Nanobody variants against the mRNA interferase HigB

Target, the bacterial mRNA interferase HigB: MHIISKKAIAVFCLKHPSAQQSLQAWYRLISISSFADFTEIKRSFNSAAYVSPHTIFDIGGNNYRVITAIHYNRQKLYIREIFTHSEYDRWNKVHRSRKS

Starting binder, a 121-residue nanobody (VHH): QLQLVESGGGLVQAGGSMRLSCAASGTISDYPMGWHRQAPGKQRELVARIYDDVTGYDDSVKGRFTISRDNTKNTVYLQMNSLKVEDTAVYYCAAVLLDEDDEDGFIATYWGQGTQVTVSS

Predicted complex (target, then binder):
């Protein structure tokens, strides 16, 4: 599955060098794999969550969140945001300000 | 392997200015570059970054520090103005390399040796 954009990973690792190993492992696994749907994602990434329209990966033992949009038919994964746990909690509060 | 060498640190009085330089051993135009600092007893923290001429700053230095890049010299600069005693730290240049379209997904962070900045009152 092709990841867009690798630059987002590099920028995040510049700010958070401790994320490098975890994000590299995640990047490698996604890059060498094909996933047909979220069920297949969940098999490889048990802690992954689907919150429409995003697939959220829990990386580095819950230290980081990768917010993605996955196009399964094109085998492309778009990185929307990468957060530390605390940054995600703040973002999530803002996003949950209204009823779904 | 990319090598980074910082220069320009030293002693400066509060309210003063200083420019740090980071010379790279190779082309830097494709990589995020930044300056970290580590004050005594504190964790190393990113204070400024540049990538594709887009800059970002920590709130503690915003408006006082300016990061810039000269790709013809493979050099990144940090212009520090209105220096405060709190800015006293070792400043490190950093670069993050990610091989484009490599299935192995190589990521590496390269650090300079650091340069001491001391701001006296």
């Amino acid at each position: 599955m092709h990841i867009i954009s690798k630059k987002a990973i590099a920028v995040f690792c510049l700010k958070h060098p401790s994320a490098q190993q975890s994000l590299q492992a995640w990047y490698r696994l996604i890059s060498i794999s094909s996933f047909a749907d979220f069920t297949e994602i969940k098999r490889s990434f048990n802690s992954a969550a689907y919150v429409s329209p995003h697939t959220i990966f829990d990386i580095g033992g819950n230290n980081y969140r990768v917010i993605t949009a996955i196009h399964y038919n094109r085998q492309k994964l778009y990185i929307r945001e990468i957060f530390t746990h605390s940054e995600y909690d703040r973002w999530n509060k803002v996003h949950r300000s209204r009823k779904s | 392997q990319l090598q980074l060498v910082e220069s320009g640190g030293g002693l400066v009085q509060a309210g003063g200015s200083m420019r740090l330089s980071c010379a790279a051993s190779g082309t830097i135009s494709d990589y995020p570059m930044g300056w970290h600092r580590q004050a005594p007893g504190k964790q190393r923290e990113l204070v400024a970054r540049i990538y594709d001429d887009v800059t970002g700053y920590d709130d503690s230095v915003k408006g006082r520090f300016t990061i810039s890049r000269d790709n013809t010299k493979n050099t990144v600069y940090l212009q520090m103005n209105s220096l405060k005693v709190e800015d006293t730290a070792v400043y490190y240049c950093a670069a993050v390399l990610l091989d484009e379209d490599d299935e192995d997904g190589f990521i590496a962070t390269y650090w300079g040796q650091g340069t001491q900045v001391t701001v006296s009152s």

The site is a helical surface of HigB between K6 and S31, where nonpolar residues such as A10, V11 and L14 lie beside polar Q20 and Q24 and several basic side chains. Numbering runs sequentially along each chain and follows no antibody scheme. All structures and outcomes here are computed predictions, and none comes from an assay.

Each mutant is made from, and compared with, the best design so far, called the reference. Substitutions are always in the nanobody. The first reference is the starting binder, which cannot be placed reliably on HigB.

1. A108S changes a CDR3 alanine whose contacts are unknown. How does it affect binding? Prediction: It boosts binding, and this mutant becomes the reference. The nanobody now has a defined pose, with S108 grazing HigB Q20. A hydroxyl may suit this polar spot, though so faint a contact hardly explains the gain.

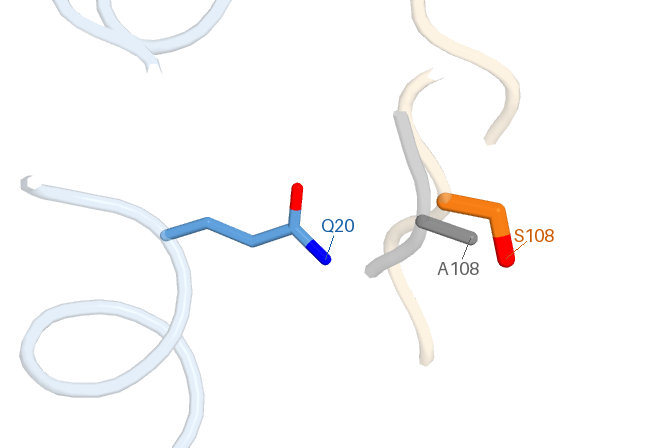
A108S beside HigB Q20, with the old side chain gray, the new one orange and the target residue blue. Throughout, dashed lines are the polar contacts of just the one model drawn; the text goes by what most predictions agree on, which may be fewer bonds.

2. D102V replaces a CDR3 aspartate that just reaches HigB K6. Does the mutant lose or gain affinity? Prediction: Neither, so the reference stays. V102 brushes the same lysine, which suggests that the negative charge contributes little here.

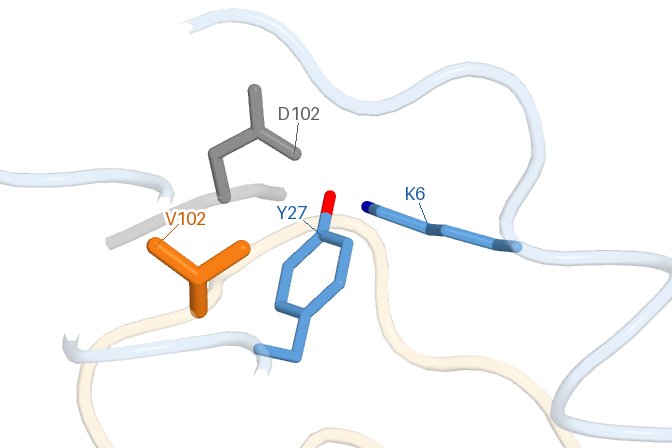
D102V near HigB K6 and Y27, with the old binder laid onto the new pose.

3. Y51E/V96F/T109H alters CDR2 Y51, which rests against HigB K7 and V11, and CDR3 V96 and T109. The valine contacts HigB A10 and L14, and the threonine hydrogen-bonds to HigB Q20. Does this make the binder less effective? Prediction: Yes, far less, and the reference stands. No reliable pose remains. Lost aromatic packing, crowding or a disturbed hydrogen bond could each be responsible.

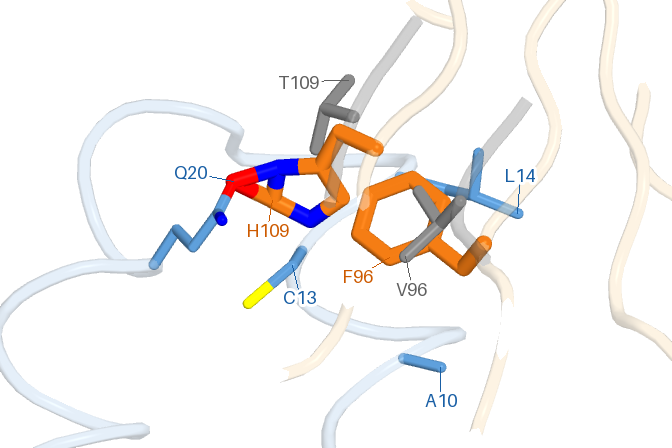
V96F and T109H with HigB A10, C13, L14 and Q20.

4. G105N adds a side chain where CDR3 skims HigB Q24. What outcome should we expect? Prediction: Binding is likely improved, and G105N joins A108S in the reference. N105 still only skims that glutamine, but the backbone of neighboring F106 gains a hydrogen bond to it, while framework H36 loses its packing against HigB P17. Asparagine may steady a useful loop shape.

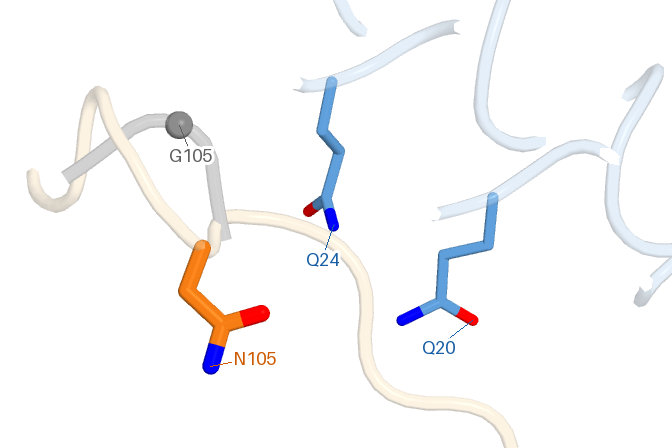
G105N near HigB Q20 and Q24, with the old binder laid onto the new pose.

5. P32K/D104G/I107L spans two loops. In CDR1, P32 lies against HigB A10 and V11. In CDR3, D104 leans on HigB R28 and forms a salt bridge with it, while I107 nestles among HigB I9, A10, C13 and Q20, its backbone hydrogen-bonded to Q20 and Q24. How does binding change? Prediction: It erodes sharply, and nothing is carried forward. The pose becomes uncertain. Adding a positive charge and removing a negative one may suit this basic surface poorly, but the substitutions cannot be judged separately.

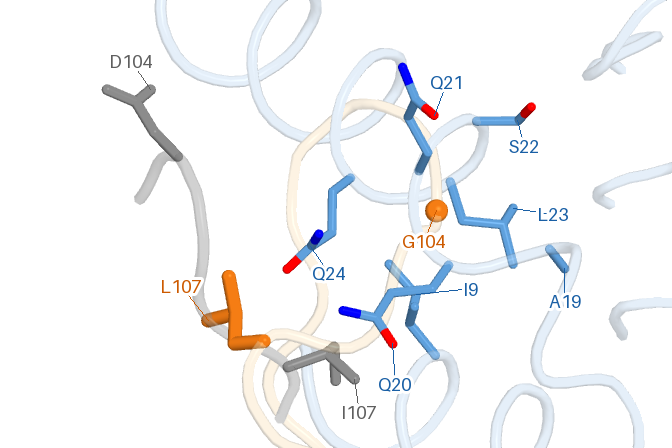
I107L and D104G, laid onto the earlier pose, with HigB residues including I9, Q20, L23 and Q24.

6. P32V alone replaces the CDR1 proline that touches HigB A10 and V11. Is affinity lost or gained? Prediction: Much is lost, so the reference keeps proline. The mutant has no dependable placement. Valine is also nonpolar, so what is missed in this background may be proline's shape or backbone restraint.

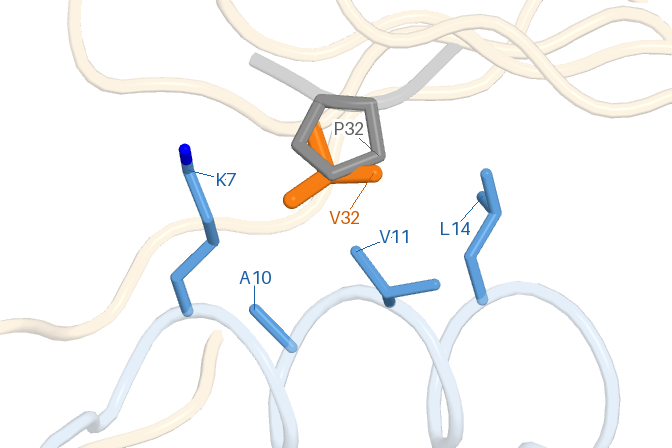
P32V with HigB K7, A10, V11 and L14.

7. I107S puts serine at the CDR3 position surrounded by HigB I9, A10, C13 and Q20. Is the binder less effective? Prediction: Yes, by a wide margin, and the reference is unchanged. No convincing complex emerges. A small polar side chain probably cannot cover this largely hydrophobic patch.

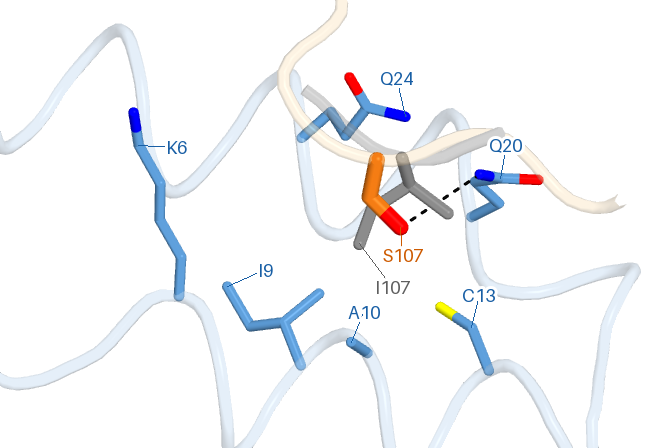
I107S with HigB K6, I9, A10, C13, Q20 and Q24.

8. G34P/D99Y/I107T changes that same isoleucine along with CDR1 G34 and CDR3 D99, which lightly touch HigB L14 and K6, respectively. What is the expected outcome? Prediction: Binding is likely much impaired, and the mutant is set aside. Its pose is unresolved. Threonine may offer too little nonpolar surface and proline may distort the backbone, though no substitution is isolated here.

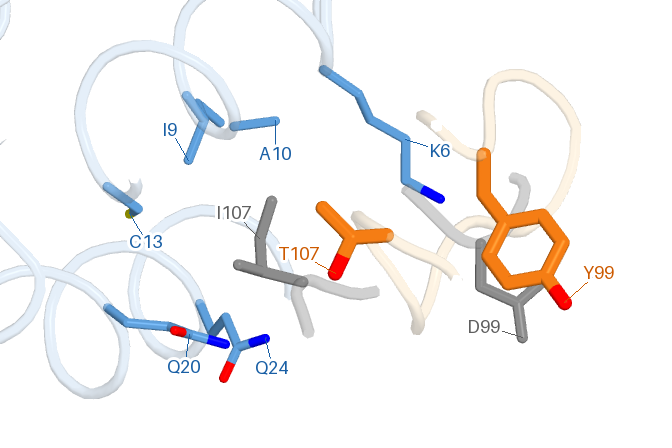
I107T and D99Y with HigB K6, I9, A10, C13, Q20 and Q24.

9. P32V/D101N/E103P replaces the CDR1 proline over HigB A10 and V11, plus two CDR3 acids: D101 grazes HigB K6, and E103 forms a salt bridge with it. What does this do to binding? Prediction: It boosts binding greatly, and all three substitutions enter the reference. V32 reaches HigB K7 as well as A10 and V11, N101 makes no lasting contact, and the P103 backbone hydrogen-bonds to HigB Q24. Nanobody V96, E100 and I107 gain packing against HigB C13, K6 and L23, respectively, while nanobody D104 and F106 lose theirs against HigB R28 and Q24. Proline may set CDR3 in a better-fitting shape, but the credit belongs to the combination. Since P32V alone is predicted to be harmful, its partners apparently offset or alter its effect.

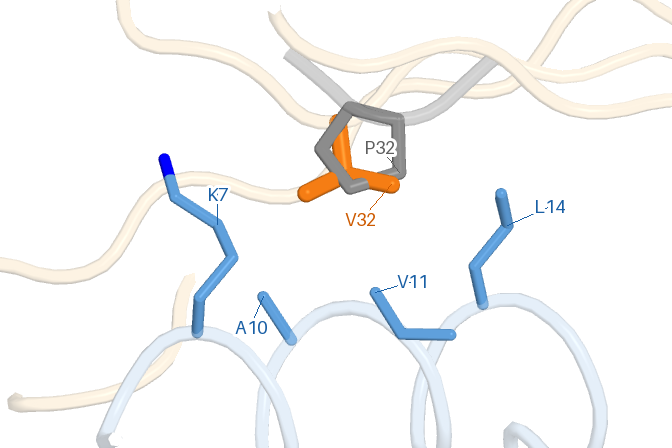
P32V beside HigB K7, A10, V11 and L14.

10. S108R puts a long, positive side chain where CDR3 brushes HigB Q20. Does affinity rise or fall? Prediction: It stays about level, and the reference keeps serine. R108 has no persistent contact with HigB, so its bulk and charge are probably accommodated in solvent.

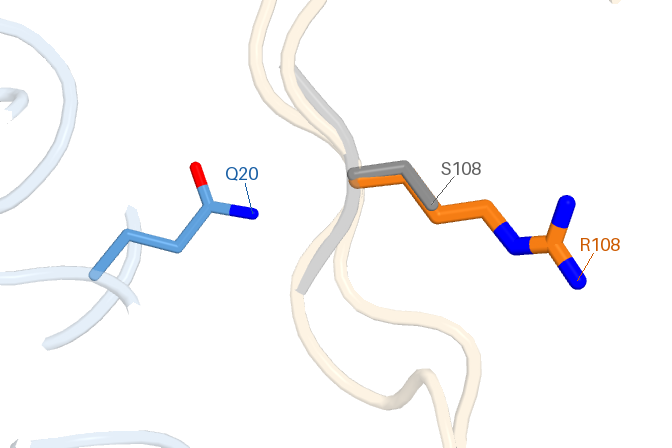
S108R with HigB Q20.

11. T109S removes a methyl group from the CDR3 threonine that hydrogen-bonds to HigB Q20. Does it render the binder less effective? Prediction: Yes, far less, so threonine stays. Although the hydroxyl survives, the nanobody cannot be placed with confidence. The methyl may orient that hydroxyl or support the loop.

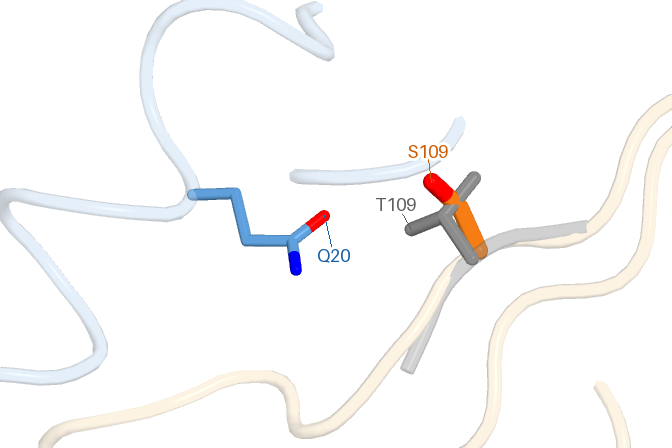
T109S, laid onto the earlier pose, beside HigB Q20.

12. G34L introduces a hydrophobic side chain where CDR1 just meets HigB L14. What should we expect? Prediction: Binding is likely much weaker, and the reference holds. No trustworthy pose is found. Two leucines can pack well together, but there may be no room for a side chain here.

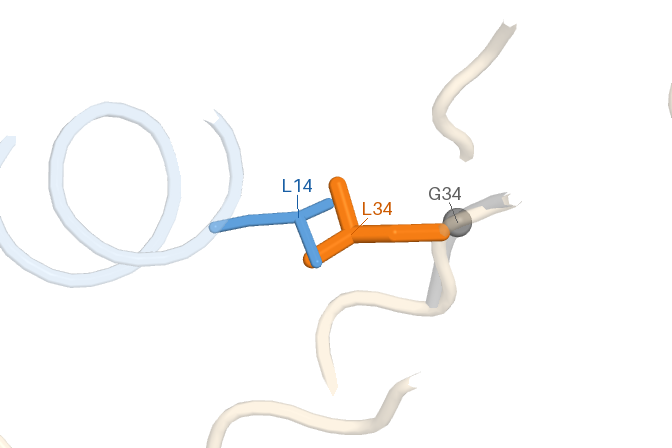
G34L, laid onto the earlier pose, beside HigB L14.

13. I107S is now made in a reference whose CDR3 isoleucine contacts HigB I9, C13, Q20, L23 and Q24. How does binding respond? Prediction: It erodes severely, and isoleucine is retained. The pose is again undefined. The same result in two backgrounds points to a need for hydrophobic bulk.

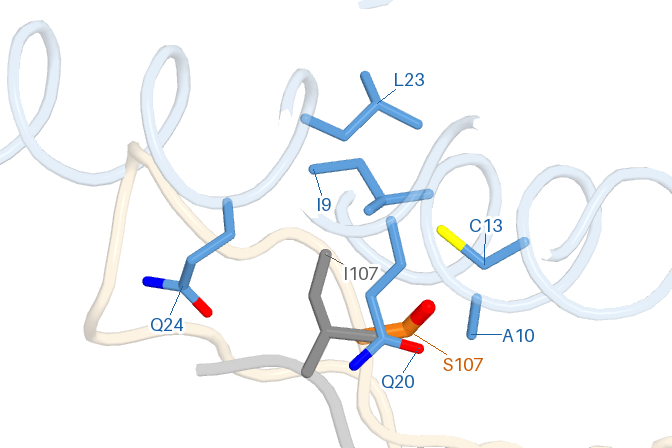
I107S, laid onto the earlier pose, with HigB I9, A10, C13, Q20, L23 and Q24.

14. L97I/S108R/T109S lies within CDR3, where L97 has no stable target contact, S108 grazes HigB Q20 and T109 hydrogen-bonds to it. Does this mutant lose or gain affinity? Prediction: It loses a great deal and is dropped. S109 keeps the hydrogen bond, while I97 and R108 make no sustained contact. Nanobody V32, V96 and E100 lose packing against HigB A10, C13 and K6, respectively, as nanobody D104 and F106 regain theirs against HigB R28 and Q24. Mutants 10 and 11 make T109S the likeliest cause, suggesting that the hydrogen bond alone is insufficient. L97I is not tested by itself.

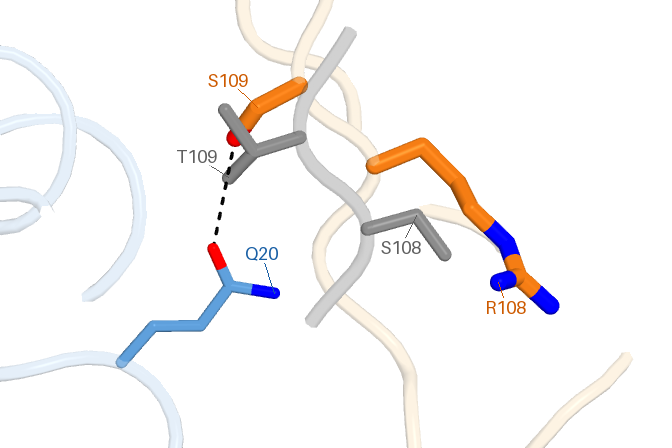
T109S and S108R with HigB Q20.

15. N105T swaps one polar residue for another where CDR3 skims HigB Q24. Is the binder less effective? Prediction: Yes, much less, so asparagine remains. The mutant lacks a reliable pose, which that slight contact does not explain. The loop may need a turn that glycine and asparagine allow but branched threonine resists.

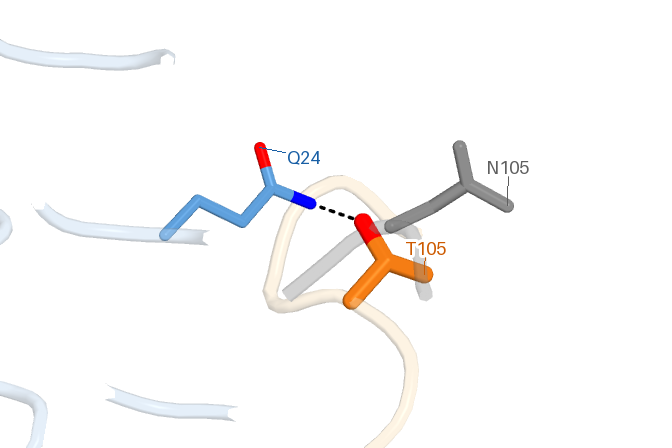
N105T with HigB Q24.

16. G34N places a polar amide at the CDR1 glycine that lightly touches HigB L14. What outcome is expected? Prediction: Binding is likely far poorer, and the reference keeps glycine. No clear pose results. With leucine and asparagine both disfavored, space or backbone geometry probably matters more than polarity.

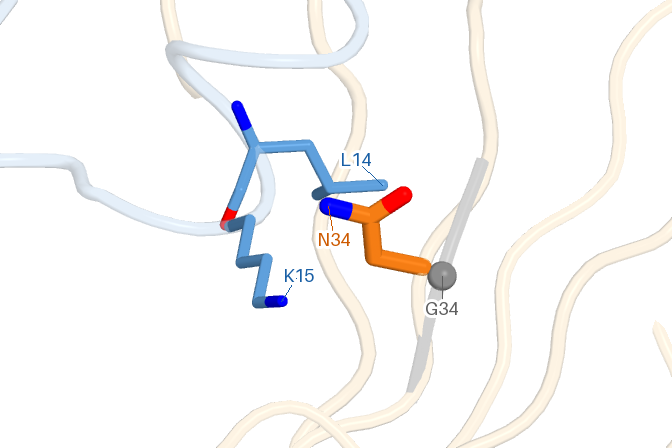
G34N, laid onto the earlier pose, with HigB L14 and K15.

The best design overall is mutant 9, which carries P32V/D101N/E103P/G105N/A108S. It is predicted to bind far better than the start, through a confidently modelled interface.

Its sequence: QLQLVESGGGLVQAGGSMRLSCAASGTISDYVMGWHRQAPGKQRELVARIYDDVTGYDDSVKGRFTISRDNTKNTVYLQMNSLKVEDTAVYYCAAVLLDENDPDNFISTYWGQGTQVTVSS

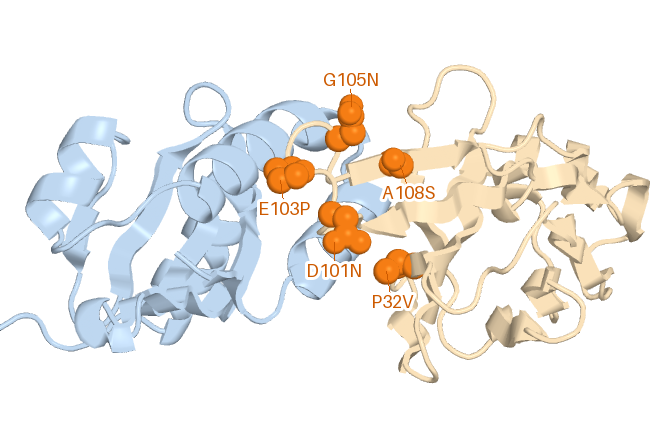
The whole final complex, with HigB pale blue, the nanobody pale orange and the side chains that differ from the start as orange spheres.

Against HigB, the predictions favor nonpolar packing on the helices, led by CDR3. Nanobody I107 covers the patch around HigB I9, C13 and L23, and aromatic F106 lies against HigB K6, I9 and Y27. Nanobody V32, Y51, V96 and L98 together cover the surface around HigB A10, V11 and L14. CDR2 R49 and framework H36, L46 and W111 extend the interface toward HigB P17, though these positions are never varied.

Polar contacts complete the modelled fit. The CDR3 backbone at 103, 106 and 107 hydrogen-bonds to HigB Q24, while T109 and the I107 backbone engage HigB Q20. The nanobody's acidic E100 and D104 pair with HigB K6 and R28.

In the nanobody, the predictions favor isoleucine at 107, threonine at 109, asparagine at 105 and glycine at 34, with V32, N101 and P103 taken as a set. Position 102 tolerates valine, and 108 accepts serine or arginine. They argue against a small polar residue at 107, added bulk at 34, P32V on its own, and even the seemingly mild T109S and N105T.